Editing a minibinder against a bacterial PfkB family carbohydrate kinase

The starting design was a 70-residue minibinder with no well-defined position on its target, a bacterial carbohydrate kinase of the PfkB family. Nothing here was measured in a lab: the structures were computed, and each outcome is a prediction model's assessment of the interface.

The target sequence, possibly one domain of the enzyme: MKVLNVGSLNIDHTYQLERIVAPGETITSKQMSVYAGGKGLNQSIAIARAGIEVYHAGKIGIDGQFLIELCNDSGVNSTFIETGVIPTGNAIIQVTSQGQNSIILYPGANRSLDKAWMTKF

The starting binder: MIYRIMAQFIPLKDEFIFLITIDDFEEEGDKTIRIEYKDKDKEHIAYIEADSNKEAIKKIIDYIKEVEKQ

A model of the two together, with the target as the first chain:
């Protein structure tokens, strides 16, 4: 049995900070890291790791090619991931040493995952 | 955190593809994951409730393995 998983793909930008930035404030990050994200993509990778044949269906921008590479490296089939002109969904994540976080989400290409697009399946 | 999974077969050279749709729609307070399974002859819909993506993943994998045994 093959699984087709339709879901989000994100690029997560994580900033390590002393505190969450306040309105009007400028602070300097200790470190910034870029990770693959998206609930849909994380689910597909987990399904593949469980030994189940899985295809991911979703949308990314040109900036999301490393997500395709991650799929290939993780055993997730990327045939149904479409690349378009709308940027890949992304998050700006502030994390403090005390474990606080703040997240800004831009849905990007994930917004095009609607009923009309899904009719091709 | 709302997860909807939709299972749908796509006939490719006599293969059945189990379609799972993860709902990233902002549905207020609903924690239910909907798993829909179809083959050529029938449709199966399952609903999975989860409080986190980690829990959802575990339940999804367990459900898929259960269906494969049928």
């Amino acid at each position: 049995m093959k699984v087709l998983n339709v879901g989000s793909l994100n690029i997560d930008h994580t900033y390590q900070l002393e505190r969450i930035v306040a309105p009007g404030e400028t602070i300097t990050s200790k470190q910034m890291s870029v990770y693959a994200g998206g609930k849909g993509l994380n689910q597909s990778i987990a399904i593949a790791r469980a030994g189940i044949e899985v295809y991911h269906a979703g949308k990314i921008g040109i900036d999301g090619q490393f997500l395709i590479e991650l799929c290939n490296d993780s055993g997730v089939n990327s045939t149904f991931i479409e690349t378009g002109v709308i940027p890949t969904g992304n998050a700006i994540i502030q994390v403090t040493s005390q474990g606080q976080n703040s997240i800004i989400l831009y849905p990007g290409a994930n917004r095009s995952l609607d009923k009309a697009w899904m009719t091709k399946f | 955190m709302i997860y909807r999974i939709m299972a749908q077969f796509i006939p490719l050279k006599d293969e059945f593809i189990f379609l799972i749709t993860i709902d990233d729609f902002e549905e207020e307070g609903d924690k239910t994951i909907r798993i829909e399974y179809k083959d050529k002859d029938k449709e199966h819909i399952a609903y999975i409730e989860a409080d986190s993506n980690k829990e959802a993943i575990k339940k999804i994998i367990d459900y898929i393995k259960e269906v494969e045994k049928q």

Each trial was made from the best design so far, the running best, and compared with it. The residues being edited always belong to the binder.

Trial 1 made Y37→V/K65→W, and the predicted complex seemed more loosely bound. The edits shrank an aromatic residue in the binder's second strand and put a bulky one in place of a lysine in its second helix. The binder had no reliable placement before or after, so there were no contacts to explain the loss, and the pair was dropped.

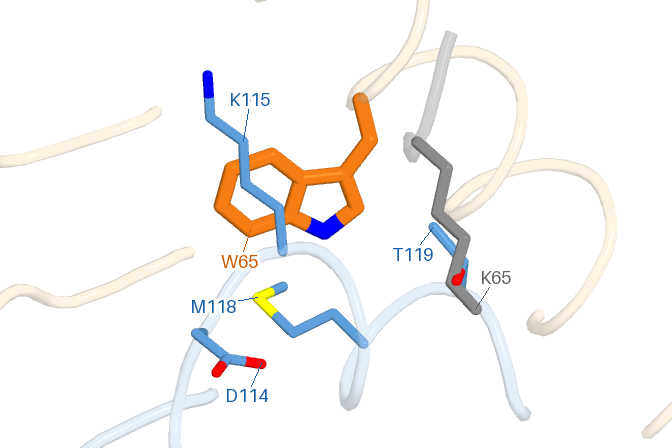
K65→W near target D114, K115, M118 and T119, with the old side chain in gray, the new one in orange and the target's residues in blue. The close-ups each come from a single predicted structure, whose polar contacts are dashed; only those that persist from model to model count as bonds in the text.

Under Q8→V in trial 2, predicted affinity held about steady. This exchanged a polar amide in the first helix for a small, branched hydrophobe. The valine found no consistent partner on the target, and the starting design remained the running best.

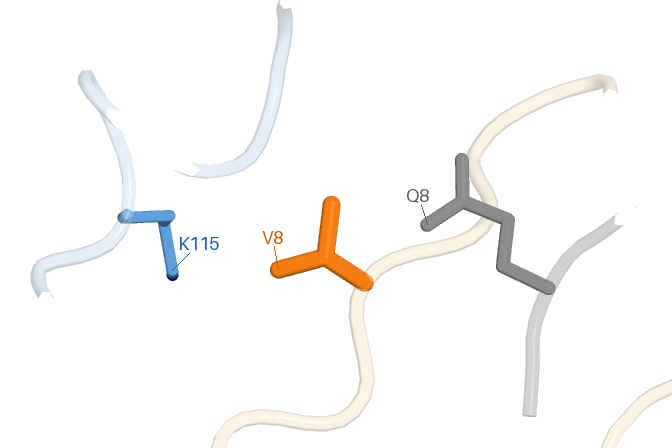
Q8→V, shown with target K115.

Trial 3 tried Q8→E, which the model said left the interface about as strong as before. Glutamate keeps glutamine's shape and adds a negative charge, but it too made no lasting contact and was not kept. At this stage, position 8 appeared indifferent to either kind of chemistry.

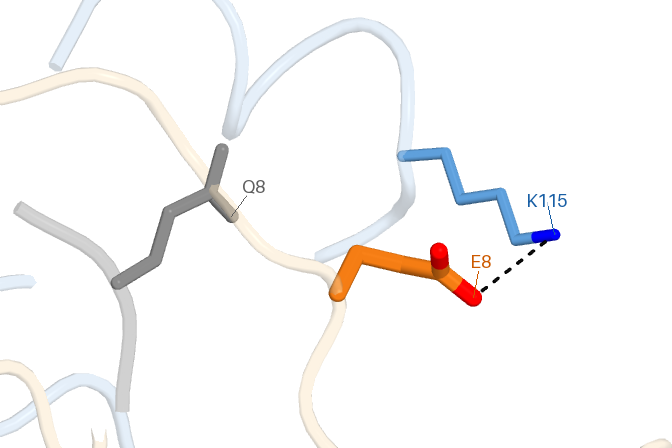
Q8→E, shown with target K115.

With I22→R/I61→M in trial 4, the target was expected to be held more weakly. One edit put a charge into the loop after the first strand, and the other made a hydrophobic side chain in the second helix more flexible. The binder still had no dependable position, leaving the cause unclear, and both isoleucines stayed.

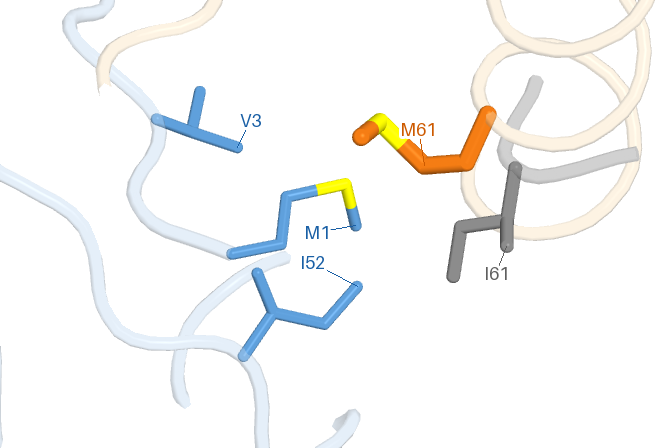
I61→M, shown with target M1, V3 and I52.

Trial 5 put Y3→T/K65→Y on the binder, and predicted binding was down against the running best. The first helix lost an aromatic ring and the second gained one, again without a settled complex to interpret. Like the earlier pair that made position 65 aromatic, this one was discarded, though neither isolated that edit.

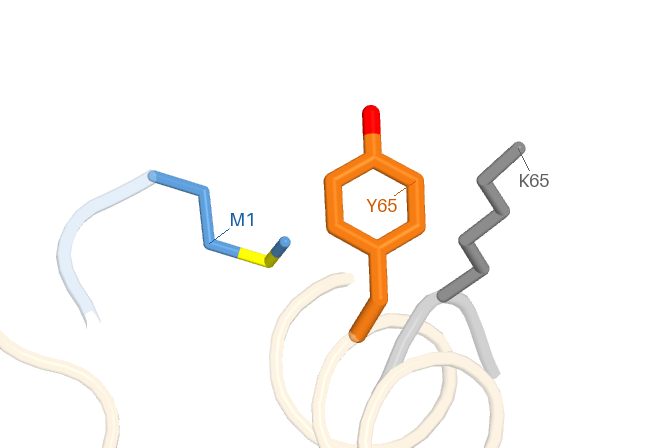
K65→Y, shown with target M1.

With I17→V/I20→T in trial 6, the modelled complex seemed more tightly bound. Both positions lie in the first strand, and where the binder had lacked a clear placement, this strand now ran alongside a strand of the target. V17 formed backbone-to-backbone hydrogen bonds with target K2 and L4 and rested against target M1, while T20 packed against target V6 and M118.

Valine and threonine are both β-branched and well suited to strands, so the smaller side chains may have let the two backbones come together without costing the strand its shape. The gain could not be divided between them, and both were carried into the new running best.

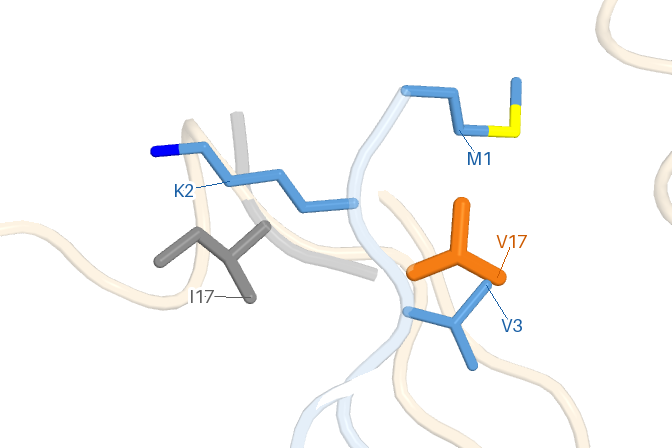
I17→V, shown with target M1, K2 and V3.

Under F25→S/N53→D in trial 7, computed affinity went down. F25, in the loop after the first strand, had leaned on target L113, and serine made no stable contact in its place. N53, in the second helix, had hydrogen-bonded to target Q43 and to the backbone of target K39. Aspartate stayed against K39 and formed a salt bridge with it, but lost both hydrogen bonds.

The binder also shifted. Its T21 came up against target Q43, while I57 left target A46 and I60 left target Q43 and I47. Aspartate cannot donate a hydrogen bond as asparagine can, which may have loosened the helix, although losing the phenylalanine could also have been responsible. The edits were not kept.

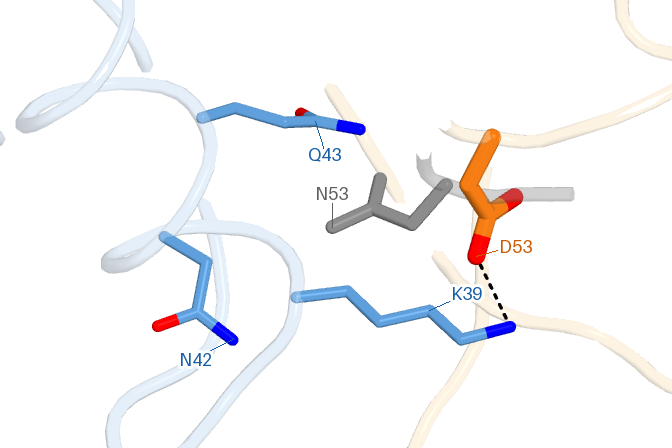
N53→D, shown with target K39, N42 and Q43.

Trial 8 made Y3→G/F25→M, which the model said greatly weakened the interface. Y3 had no regular partner on the target and F25 had its contact with target L113, but after the edits the whole binder could no longer be placed reliably. Glycine may have destabilized the first helix, or methionine may have been a poor stand-in for the flat ring. The pair was set aside.

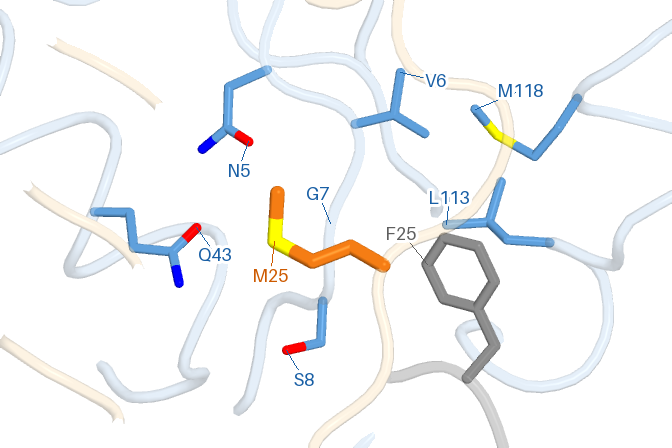
F25→M, shown with target N5, V6, G7, S8, Q43, L113 and M118.

With I64→L in trial 9, the target was predicted to be held more tightly. Isoleucine at this position in the second helix had packed against target V3 and I52, and leucine kept both while also reaching target I47. Elsewhere, binder F9 gained contact with target L4, and binder T20 exchanged its packing against target V6 for a hydrogen bond to that residue's backbone.

Leucine is the same size as isoleucine but branches farther from the backbone and is more at home in a helix. It probably fitted this hydrophobic patch better, and it joined the running best.

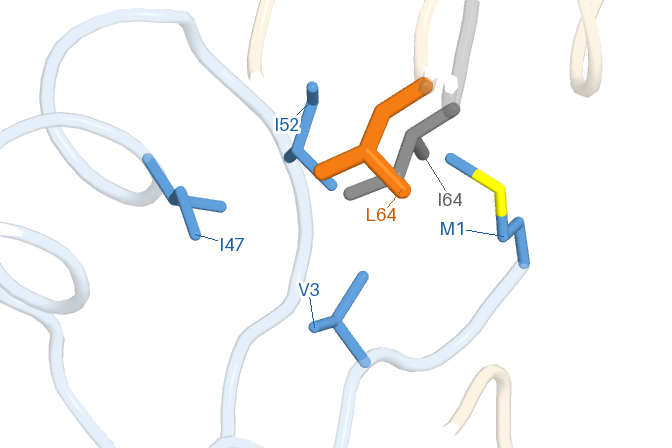
I64→L, shown with target M1, V3, I47 and I52.

Trial 10 put D24→P on the binder, and predicted binding was far down against the running best. D24, in the loop after the first strand, had hydrogen-bonded to the backbone of target S8. Proline cannot offer that side-chain bond and also restricts the loop's conformation. The binder lost its defined position, and the aspartate stayed.

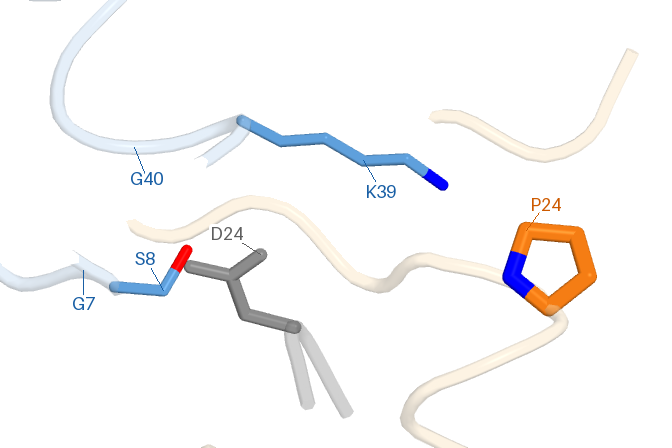
D24→P, shown with target G7, S8, K39 and G40.

With K65→A in trial 11, the computed complex seemed much more loosely bound. K65 had only grazed target A50 and I52, yet the alanine variant had no reliable placement and was dropped. Such light contacts do not explain so large a loss. The lysine's length or charge may have mattered in a way they did not reveal.

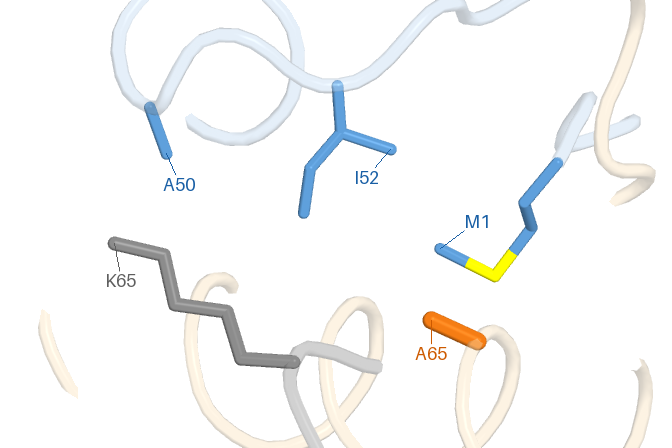
K65→A, shown with target M1, A50 and I52.

Under F9→M/I60→V in trial 12, predicted affinity went down. F9, in the first helix, had packed against target L4 and M118, whereas methionine only brushed target F121. I60, in the second helix, had lain against target Q43 and I47, and the shorter valine held neither.

Binder T20 reverted from hydrogen bonding to packing at target V6, F25 lost contact with target G7, and N53 lost its bond to the backbone of target K39. Binder L64 did pick up target M1. The likely cost was poorer hydrophobic packing by both helices, in unknown shares, and neither edit was kept.

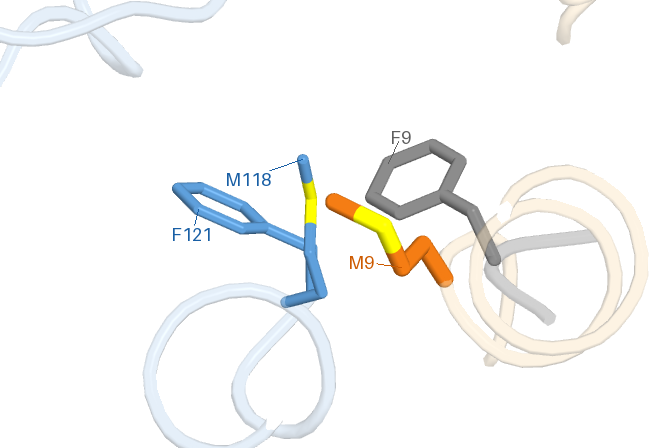
F9→M, shown with target M118 and F121.

Trial 13 made L19→H/N53→T, and the model said the interface was greatly weakened. L19 had been central to the strand pairing, with backbone hydrogen bonds to target L4 and V6 and packing against target V3 and N5. N53 had been bonded to target K39 and Q43. With a polar ring at the first site and a shorter, branched side chain at the second, the binder no longer settled on the target. Either edit could plausibly have done this, and both were discarded.

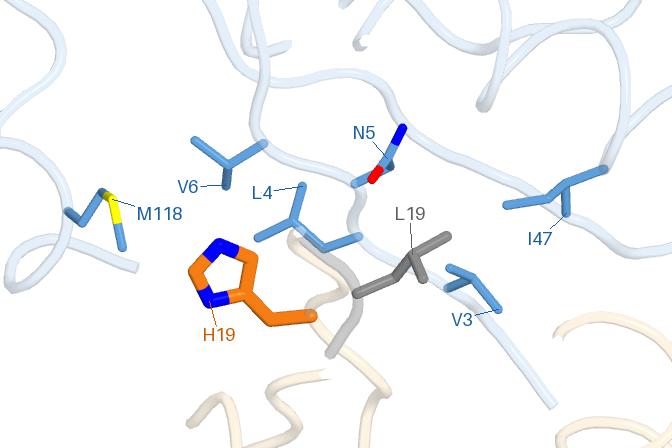
L19→H, shown with target V3, L4, N5, V6, I47 and M118.

With D24→E in trial 14, the target was expected to be held far more weakly. Glutamate keeps the charge and adds just one methylene, yet the binder lost its clear placement, and the edit was rejected. Taken with the proline result, this suggested that the bond to the backbone of target S8 needs a carboxylate at aspartate's particular reach.

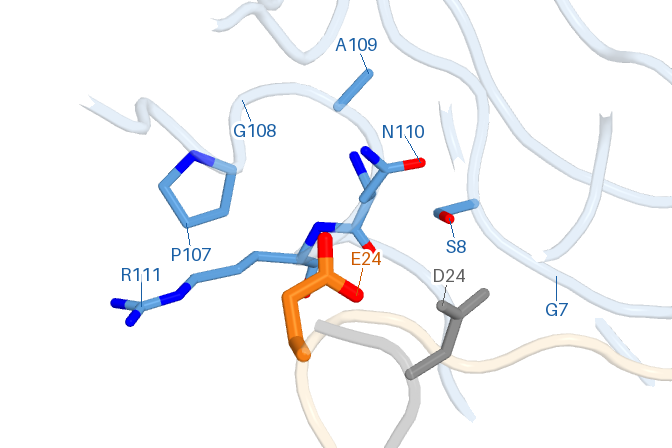
D24→E, shown with target G7, S8 and the stretch from P107 to R111.

Trial 15 put I10→L/P11→K on the binder, and predicted binding was up against the running best. Neither of these first-helix residues had been in regular contact with the target. L10 now packed against target F121, while K11 still had no partner. Along the same helix, I5 gained contact with target E82 and Q8 with target F80.

Proline lacks the backbone NH that a helix uses for hydrogen bonding, so replacing it may have made the helix more regular. Leucine's new contact could equally have helped. The two edits were carried forward together.

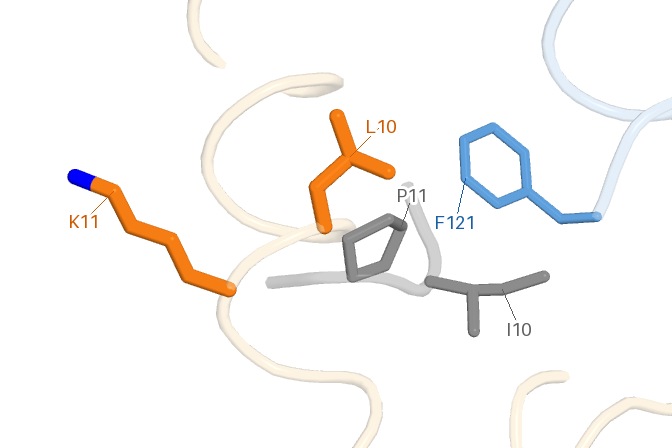
I10→L/P11→K, shown with target F121.

With D51→K/K65→R in trial 16, the predicted complex seemed about as tightly bound as before. The charge reversal at loop position 51 involved no steady target contact either way. Arginine turned the lysine's glancing approach to target A50 and I52 into a hydrogen bond with the A50 backbone.

In the first helix, L12 gained target F121, but I5, M6 and Q8 lost target E82, W117 and F80, respectively. The pair was not adopted, though it suggested that another long, positive side chain can serve at position 65.

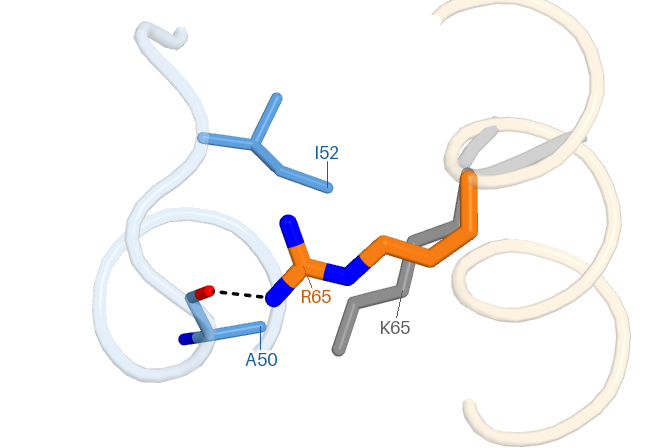
K65→R, shown with target A50 and I52.

Under M6→S/I57→L in trial 17, modelled affinity went down. M6, in the first helix, had packed against target W117, and the small, polar serine only skimmed target A116. Leucine at 57 kept isoleucine's contacts with target Q43 and A46. Beyond the edited sites, binder F9 lost target V6, L10 lost target F121, and L19 lost target V3. The contacts pointed more toward the serine, but neither edit was tested alone, and both were dropped.

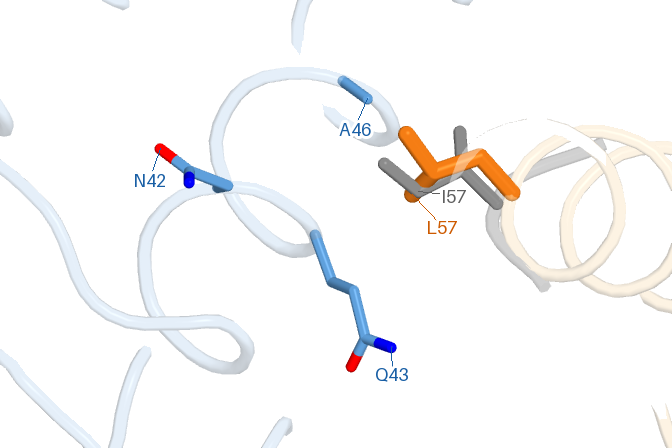
I57→L, shown with target N42, Q43 and A46.

Trial 18 made K13→F, which the model said left the strength of the interface essentially unchanged. Lysine at this first-helix position already lay against target F121, and phenylalanine did the same. Binder I5 moved from target E82 to D114 and M118, the backbone of binder G29 bonded to target K39, and binder M6 and Q8 lost target W117 and F80. The lysine's hydrocarbon stem was apparently enough for this contact, and it stayed.

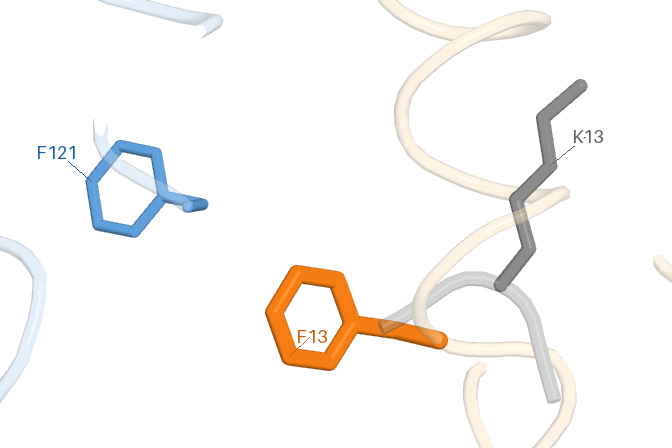
K13→F, shown with target F121.

The best design overall came from trial 15 and carried I10→L/P11→K/I17→V/I20→T/I64→L. It was predicted to bind far better than the start, with a confidently modelled interface.

Its sequence: MIYRIMAQFLKLKDEFVFLTTIDDFEEEGDKTIRIEYKDKDKEHIAYIEADSNKEAIKKIIDYLKEVEKQ

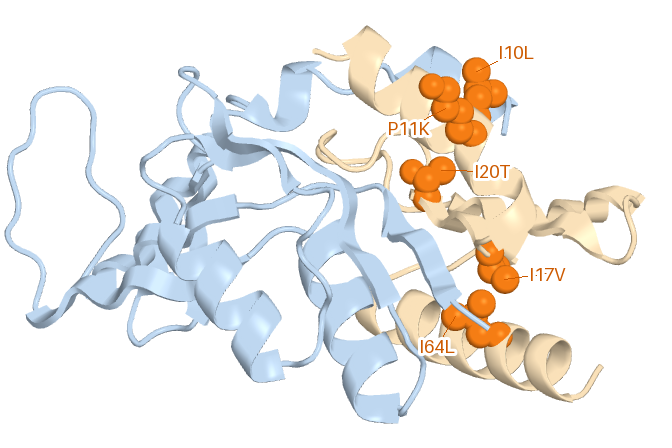
The whole final complex, with the target in pale blue, the binder in pale orange and the side chains that differ from the start as orange spheres.

For this target, the predictions favor a binder strand that pairs with the target's K2 to V6 stretch, flanked by two helices. In the strand, V17 and L19 supplied the backbone hydrogen bonds and hydrophobic packing, while the polar T20 and T21 bonded to target V6 and Q43. Just beyond it, position 24 had the clearest requirement, a short aspartate directed at target S8.

On one flank, the predictions favor hydrophobic side chains at binder positions 57, 60, 61 and 64, covering target Q43, A46, I47, A50, I52 and V3, with leucine preferred to isoleucine at 64. The best design also kept a neutral amide at 53 for target K39 and Q43, and a long, positive residue at 65. On the other flank, they favor a proline-free helix with F9 against target L4, V6, A57 and W117, M6 against target W117, and L10 against target F121, though these preferences rest on paired edits.

The clearest things to avoid are proline or glutamate at 24 and alanine at 65. Paired edits also argue, less firmly, against histidine at 19, replacing F9, F25 or N53, and shrinking Y3, M6 or I60. A new salt bridge, hydrogen bond or aromatic ring did not guarantee a predicted gain, and the improvements came with modest edits that appeared to seat the strand and helices better.